The target is an HPt domain-containing protein from Candidatus Phycosocius bacilliformis.

Target sequence: MMRLDITKPDLSTLKSTYLSSLAVDQDRITGLLSELTYGLAEPRTYKELHRIAHAQAGNAATFGFERLGDAARTINQRLNQAHELSAELEAEVIAWLGELQQICRSYR

Starting nanobody, numbered sequentially along the chain: QVQLVESGGGSVQAGGSLRLSCAASGQTFSIYVYGWFRQAPGKEREGVAALDLDEGSTYYADSVKGRFTVSLDNAKNTVYLQMNSLKPEDTALYYCAAVSRSDRLPTLRRSAGYWGQGTQVTVSA

Modelled complex:
């Protein structure tokens, strides 16, 4: 399984800080992924997705996770403009949440 | 291709139970996800429950967790939704949906190529 920065056995202080903050949302990320995948999303699903995207847009690139941060910024901006996901954005969100979930599992 | 026919709807008082059935016929071997959706008057259709046959897993909307159970009888190609502790807000037209392995998108809401016509559930206070 491919993982961001898995090839670095000694995490930098910045990456360690980011991973700790992401771990706070680990269970919610797993739940959001299932809710979106199986068509069970509710208004609170999008509110929580928006919160996580906003936090990641501010943090991920700073801690060396540029691609994830770029995705988060796009998702956050799109959620600021709309109350629901387009099919294209929904697929991007699912892929992005999957990567976040994998990172959480890698550093437990 | 695949046809889905729901049954089992009806009227019940709050606290009661109903079991919905969704009989699938046709080329059902390609179906890997079944789901239940519902739509109340004046509201958007919302997901209720899903059964992923490849993972063998079930998923539920928060509003029905602990009260509703989805299951499959493979011999009859019939998906069930057991609804317990029913509430007036569960009143809706309930639809069965299915996703074929050939569907392009992975999400049930957008990928379901097969839908039933629905069965009405009415829960009185």
């Amino acid at each position: 399984m491919m993982r961001l920065d898995i090839t670095k056995p000694d995490l930098s202080t910045l990456k360690s800080t980011y991973l700790s903050s992401l771990a706070v949302d680990q269970d919610r990320i797993t739940g959001l992924l299932s809710e979106l995948t199986y068509g069970l999303a509710e208004p609170r699903t999008y509110k929580e997705l928006h919160r996580i995207a906003h936090a990641q847009a501010g943090n991920a690139a700073t801690f060396g996770f540029e691609r994830l941060g770029d995705a988060a910024r796009t998702i956050n901006q799109r959620l600021n403009q709309a109350h629901e996901l387009s099919a294209e954005l929904e697929a991007e969100v699912i892929a992005w949440l999957g990567e976040l979930q994998q990172i959480c599992r890698s550093y437990r | 291709q695949v046809q889905l026919v729901e049954s089992g709807g009806g009227s019940v008082q709050a606290g009661g139970s109903l079991r919905l059935s969704c009989a699938a016929s046709g080329q059902t071997f390609s179906i890997y996800v079944y789901g239940w959706f519902r739509q109340a008057p004046g509201k958007e259709r919302e997901g209720v429950a899903a059964l992923d046959l490849d993972e063998g897993s079930t998923y539920y909307a928060d509003s029905v967790k602990g009260r509703f159970t989805v299951s499959l009888d493979n011999a009859k190609n019939t998906v069930y939704l057991q609804m317990n502790s029913l509430k007036p807000e569960d009143t809706a037209l309930y639809y069965c949906a299915a996703v074929s392995r050939s569907d392009r998108l992975p999400t049930l809401r957008r990928s379901a190529g097969y839908w039933g016509q629905g069965t009405q559930v009415t829960v009185s206070a």

All structures here are predicted, and the binding outcomes are computed from them rather than measured.

Problem: How does the nanobody fare with threonine in place of Tyr59 in CDR2 and histidine in place of Arg110 in CDR3?

Solution: It ranks far lower than the starting design, which remains the incumbent. Tyr59 rests against target Ser34 and Tyr38, while Arg110 forms a salt bridge with target Glu90 and a hydrogen bond to the target's Leu85 backbone. Shorter side chains may not reach these partners, though the variant has no reliable pose to confirm this.

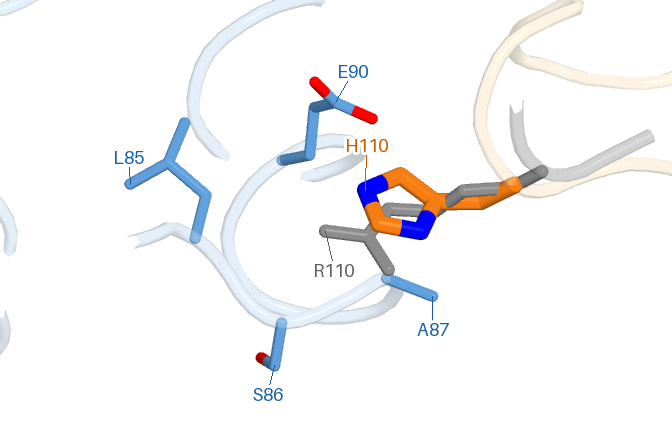
Histidine (orange) in place of Arg110 (gray), with target Leu85, Ala87 and Glu90 (blue). Throughout, dashed lines are the polar contacts of just the one model drawn; the description keeps to bonds found in a majority of the models.

Problem: What comes of tryptophan in place of Val33 in CDR1 and valine in place of Tyr59?

Solution: Binding is predicted to weaken greatly. Both original residues lie against target Tyr38, so tryptophan may crowd that ring while valine covers less of it. The new contacts are uncertain.

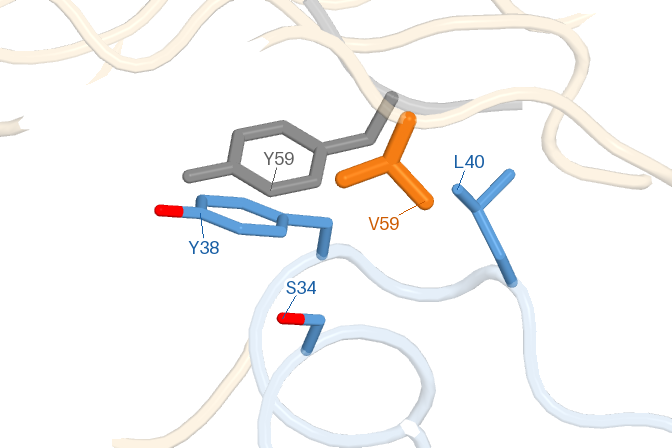
Valine in place of Tyr59, with target Ser34, Tyr38 and Leu40.

Problem: What about phenylalanine in place of Val33, serine in place of Glu55 in CDR2 and isoleucine in place of Leu105 in CDR3?

Solution: This variant underperforms badly in silico and cannot be placed with confidence. Glu55 only grazes target Tyr38 and Leu105 has no lasting contact, so suspicion falls on the bulky phenylalanine, introduced where a compact valine meets the target's ring.

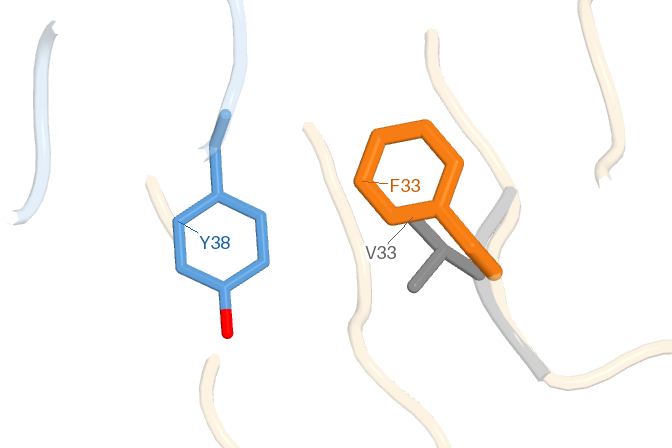
Phenylalanine in place of Val33, overlaid on the earlier pose beside target Tyr38.

Problem: What happens with threonine in place of Ala50 in CDR2 and arginine in place of Thr107 in CDR3?

Solution: The pair is predicted to be strongly deleterious. Ala50 sits against target Tyr38, where a branched side chain may not fit. Thr107 touches target Thr37 and hydrogen-bonds to target Glu90. No dependable pose emerges, and the two effects cannot be separated.

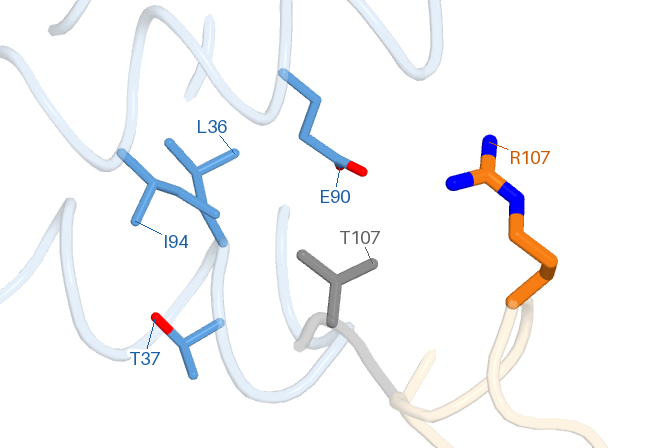
Arginine in place of Thr107, overlaid on the earlier pose with target Thr37, Glu90 and Ile94.

Problem: How does tyrosine in place of both Leu108 and Arg110 in CDR3 compare?

Solution: It ranks far lower. Leu108 leans on target Tyr38 and shares a backbone hydrogen bond with target Thr37. A rigid ring could disturb that close approach, and tyrosine at 110 lacks the charge to pair with target Glu90. The variant's own contacts are unresolved.

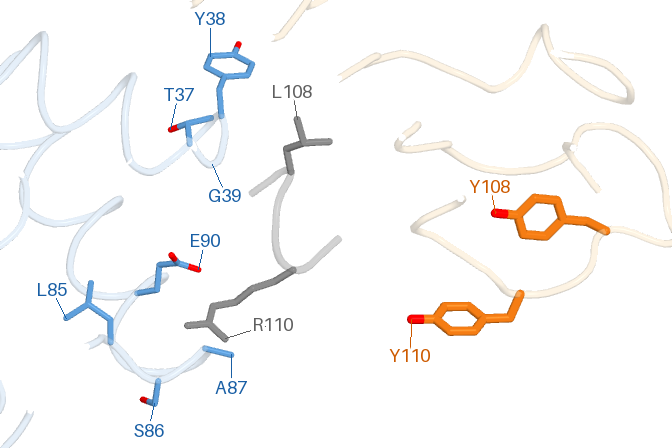
Tyrosines in place of Leu108 and Arg110, overlaid on the earlier pose with target Thr37, Tyr38 and Glu90.

Problem: What follows from asparagine in place of Ala50, alanine in place of Leu108 and histidine in place of Arg110?

Solution: A large loss of binding is predicted, with no trustworthy pose. Two nonpolar neighbours of target Tyr38 become polar or smaller, and the salt bridge to target Glu90 probably goes too. Any of these could contribute.

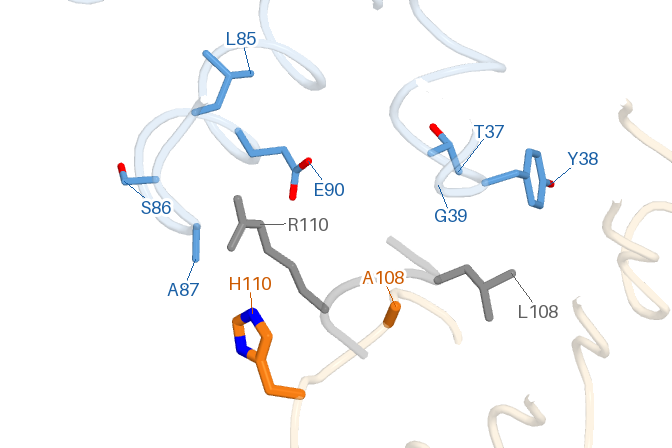
Alanine in place of Leu108 and histidine in place of Arg110, overlaid on the earlier pose with target Tyr38 and Glu90.

Problem: Where does a variant land with isoleucine in place of Thr107, glycine in place of Arg110 and tyrosine in place of Ala112, all in CDR3?

Solution: The set is predicted to be roughly neutral, so the incumbent stays. Ile107 lies against target Glu90 and Ala91 without threonine's hydrogen bond, and Gly110 gives up arginine's contacts. However, Tyr112 hydrogen-bonds to the backbone of target Tyr38, where alanine has no steady contact, and Leu108 gains packing against target Thr37. These gains may offset the losses, even with framework Glu46 now near the like-charged target Glu42.

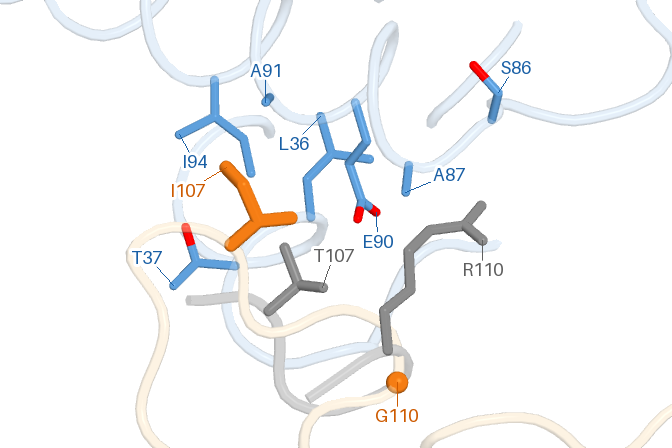
Isoleucine in place of Thr107 and glycine in place of Arg110, with target Ala87, Glu90 and Ala91.

Problem: What is the effect of tryptophan in place of Asp52 in CDR2, phenylalanine in place of Leu108 and serine in place of Arg109?

Solution: The variant ranks far lower, and its placement is uncertain. Asp52 hydrogen-bonds to target Tyr38, whereas Arg109 merely brushes target Gly39. Losing that bond and putting two large rings around the target's tyrosine is a plausible cause.

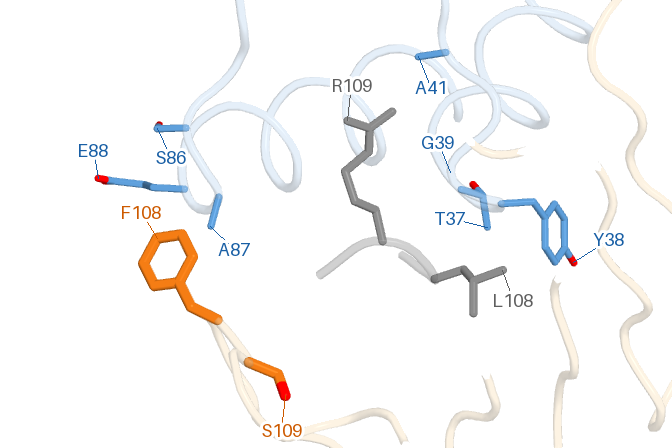
Phenylalanine in place of Leu108 and serine in place of Arg109, overlaid on the earlier pose with target Thr37, Tyr38 and Gly39.

Problem: And glutamate in place of Asp52, phenylalanine in place of Leu105 and methionine in place of Leu108?

Solution: These substitutions are predicted to weaken binding. Glutamate keeps the charge and methionine stays nonpolar, which hints that length and shape matter around target Tyr38. Without a reliable pose, a cost from Phe105 is also possible.

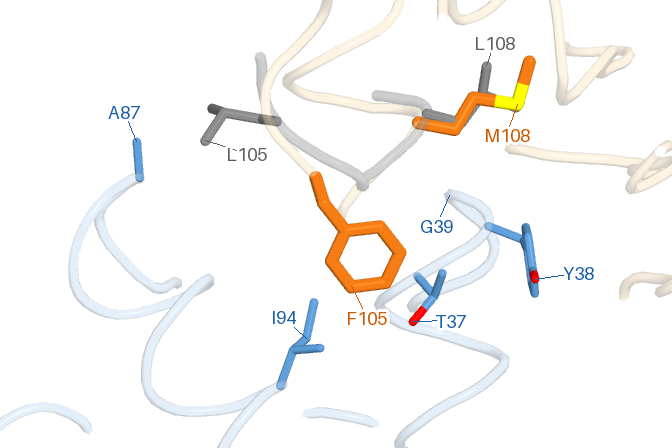
Phenylalanine in place of Leu105 and methionine in place of Leu108, with target Tyr38, Ala87 and Ile94.

Problem: What if CDR3 carries proline in place of both Arg101 and Leu108, with glutamine in place of Ser111?

Solution: It underperforms severely in silico. Of the three original residues, only Leu108 steadily contacts the target. Proline restricts the backbone and lacks an amide hydrogen, so it may disrupt the pairing with target Thr37, although the new geometry is unresolved.

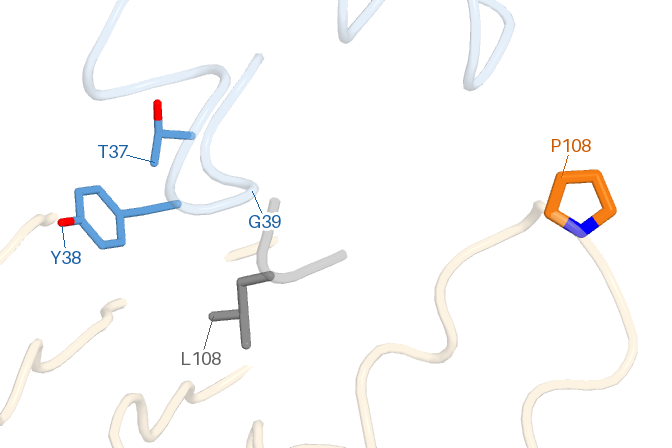
Proline in place of Leu108, overlaid on the earlier pose with target Thr37, Tyr38 and Gly39.

Problem: What comes of leucine in place of Pro106 and arginine in place of Thr107 in CDR3?

Solution: The pair is predicted to strengthen binding, and this variant becomes the incumbent. Where proline hardly reaches target Thr37, Leu106 settles against target Thr37 and Tyr38. Arg107 trades the hydrogen bond to target Glu90 for packing against target Ala91 and Ile94. Broader nonpolar contact may explain the gain. Arg107 is tolerated here, suggesting that its earlier poor showing reflects Thr50 or the absence of Leu106.

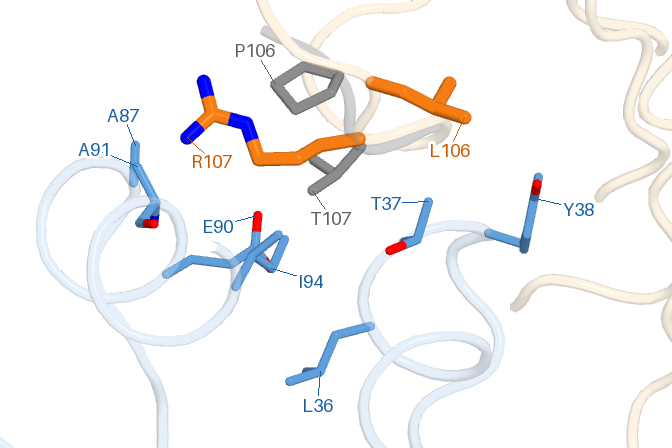
Leucine in place of Pro106 and arginine in place of Thr107, with target Thr37, Tyr38, Ala91 and Ile94.

Problem: How does the incumbent respond to glutamate in place of Thr58 in CDR2 and threonine in place of Arg107?

Solution: The variant ranks lower. Position 107 leaves target Ala91 and Ile94 for target Thr37 and Glu90, and Arg110 loses its hydrogen bond to target Leu85, which may contribute. Neither residue at 58 has a steady contact, so any role for that substitution is unexplained.

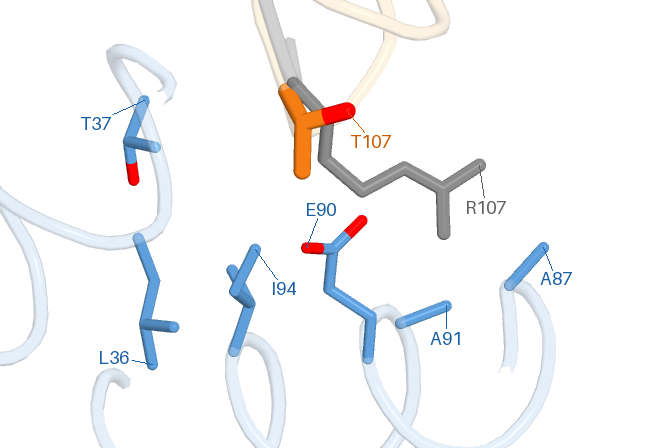
Threonine in place of Arg107, with target Thr37, Glu90, Ala91 and Ile94.

Problem: What happens with glycine in place of Leu106, methionine in place of Leu108 and tyrosine in place of Arg110?

Solution: The combination is predicted to be deleterious. Gly106 loses leucine's packing, and Met108 still meets target Tyr38 but lacks the backbone bond to target Thr37. Tyr110 rests on target Leu85 without arginine's hydrogen bond or salt bridge. The cost is probably spread along the loop.

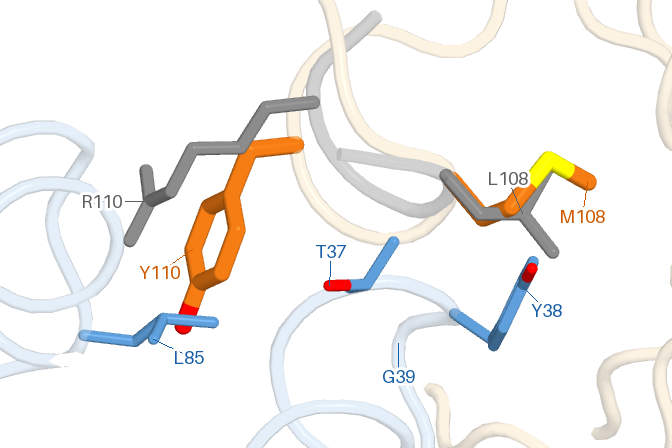
Methionine in place of Leu108 and tyrosine in place of Arg110, with target Tyr38 and Leu85 and the old binder overlaid on the new pose.

Problem: What about threonine in place of Ala50, isoleucine in place of Leu108 and phenylalanine in place of Arg109?

Solution: Predicted binding weakens sharply, and no convincing pose remains. Threonine and isoleucine both branch near the backbone, which may spoil the fit around target Tyr38. Arg109 only skims target Gly39, but replacing it could also matter.

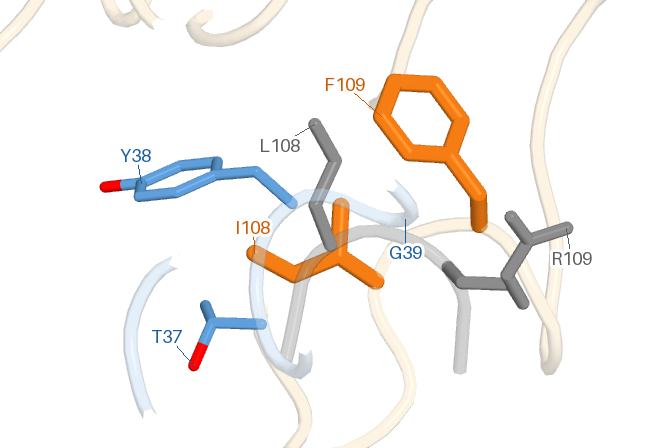
Isoleucine in place of Leu108 and phenylalanine in place of Arg109, with target Thr37, Tyr38 and Gly39.

Problem: How do histidine in place of Leu106, lysine in place of Arg107 and tyrosine in place of Leu108 perform?

Solution: Together they rank far lower. The incumbent's three residues cover target Thr37, Tyr38, Ala91 and Ile94, and more polar rings may suit this surface less well than the leucines do. The pose is too uncertain to check.

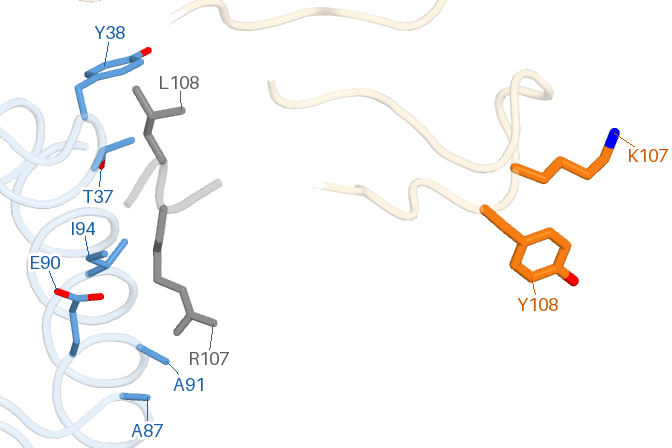
Lysine in place of Arg107 and tyrosine in place of Leu108, overlaid on the earlier pose with target Tyr38, Ala91 and Ile94.

Problem: What follows from phenylalanine in place of Tyr59, threonine in place of Arg107 and tyrosine in place of Ala112?

Solution: This variant far outperforms the incumbent in silico and replaces it. Phe59 keeps the packing against target Ser34 and Tyr38, so the hydroxyl seems dispensable. Thr107 hydrogen-bonds to target Glu90, and Tyr112 again bonds to the backbone of target Tyr38. Framework Ser63 gains hydrogen bonds to target Glu42, although binder Glu46 also nears that acid, and binder Gly47 and Leu108 lose their backbone bonds to the target. Since Thr107 also appears in a lower-ranked variant and Tyr112 in a neutral one, no single substitution can take the credit.

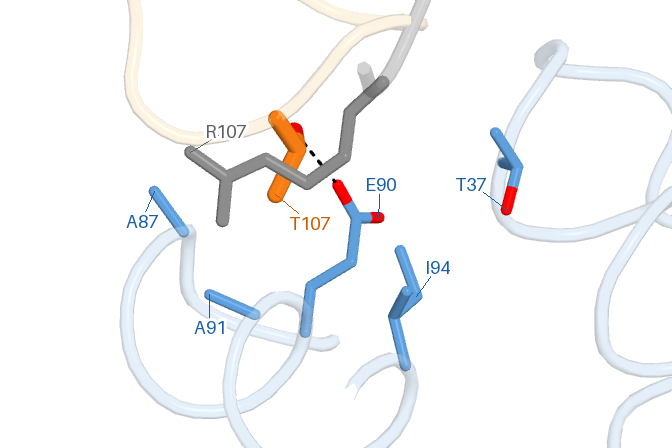
Threonine in place of Arg107, with target Thr37, Glu90 and Ala91.

The best design overall carries Phe59, Leu106 and Tyr112 and ranks far higher than the start: QVQLVESGGGSVQAGGSLRLSCAASGQTFSIYVYGWFRQAPGKEREGVAALDLDEGSTFYADSVKGRFTVSLDNAKNTVYLQMNSLKPEDTALYYCAAVSRSDRLLTLRRSYGYWGQGTQVTVSA

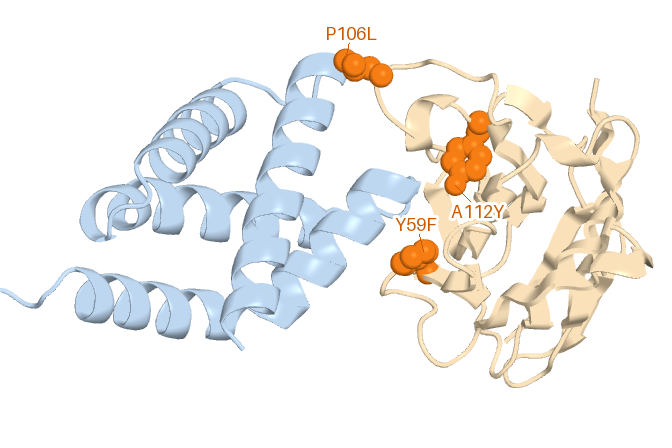
The final complex, with the target pale blue, the binder pale orange and side chains that differ from the start as orange spheres.

The predictions favor a binder that surrounds target Tyr38 with small side chains at Val33 and Ala50, a hydrogen-bonding Asp52, an aromatic ring at 59 and leucine at 108, while Tyr112 reaches that residue's backbone. On the neighbouring helix, they favor nonpolar packing from Leu106, which ends up against target Ala87, Glu88 and Ala91, and polar partners for target Glu90: a hydrogen bond from Thr107 and salt bridges from Arg109 and Arg110. In the final model, Arg109 also supplies the backbone bond to target Thr37.

They argue against enlarging binder positions 33, 50 or 52, removing the ring at 59, or giving up Arg110 without compensating contacts. Every variant that replaces Leu108 ranks lower, so that leucine appears worth keeping, although each of these cautions rests on substitutions made in combination.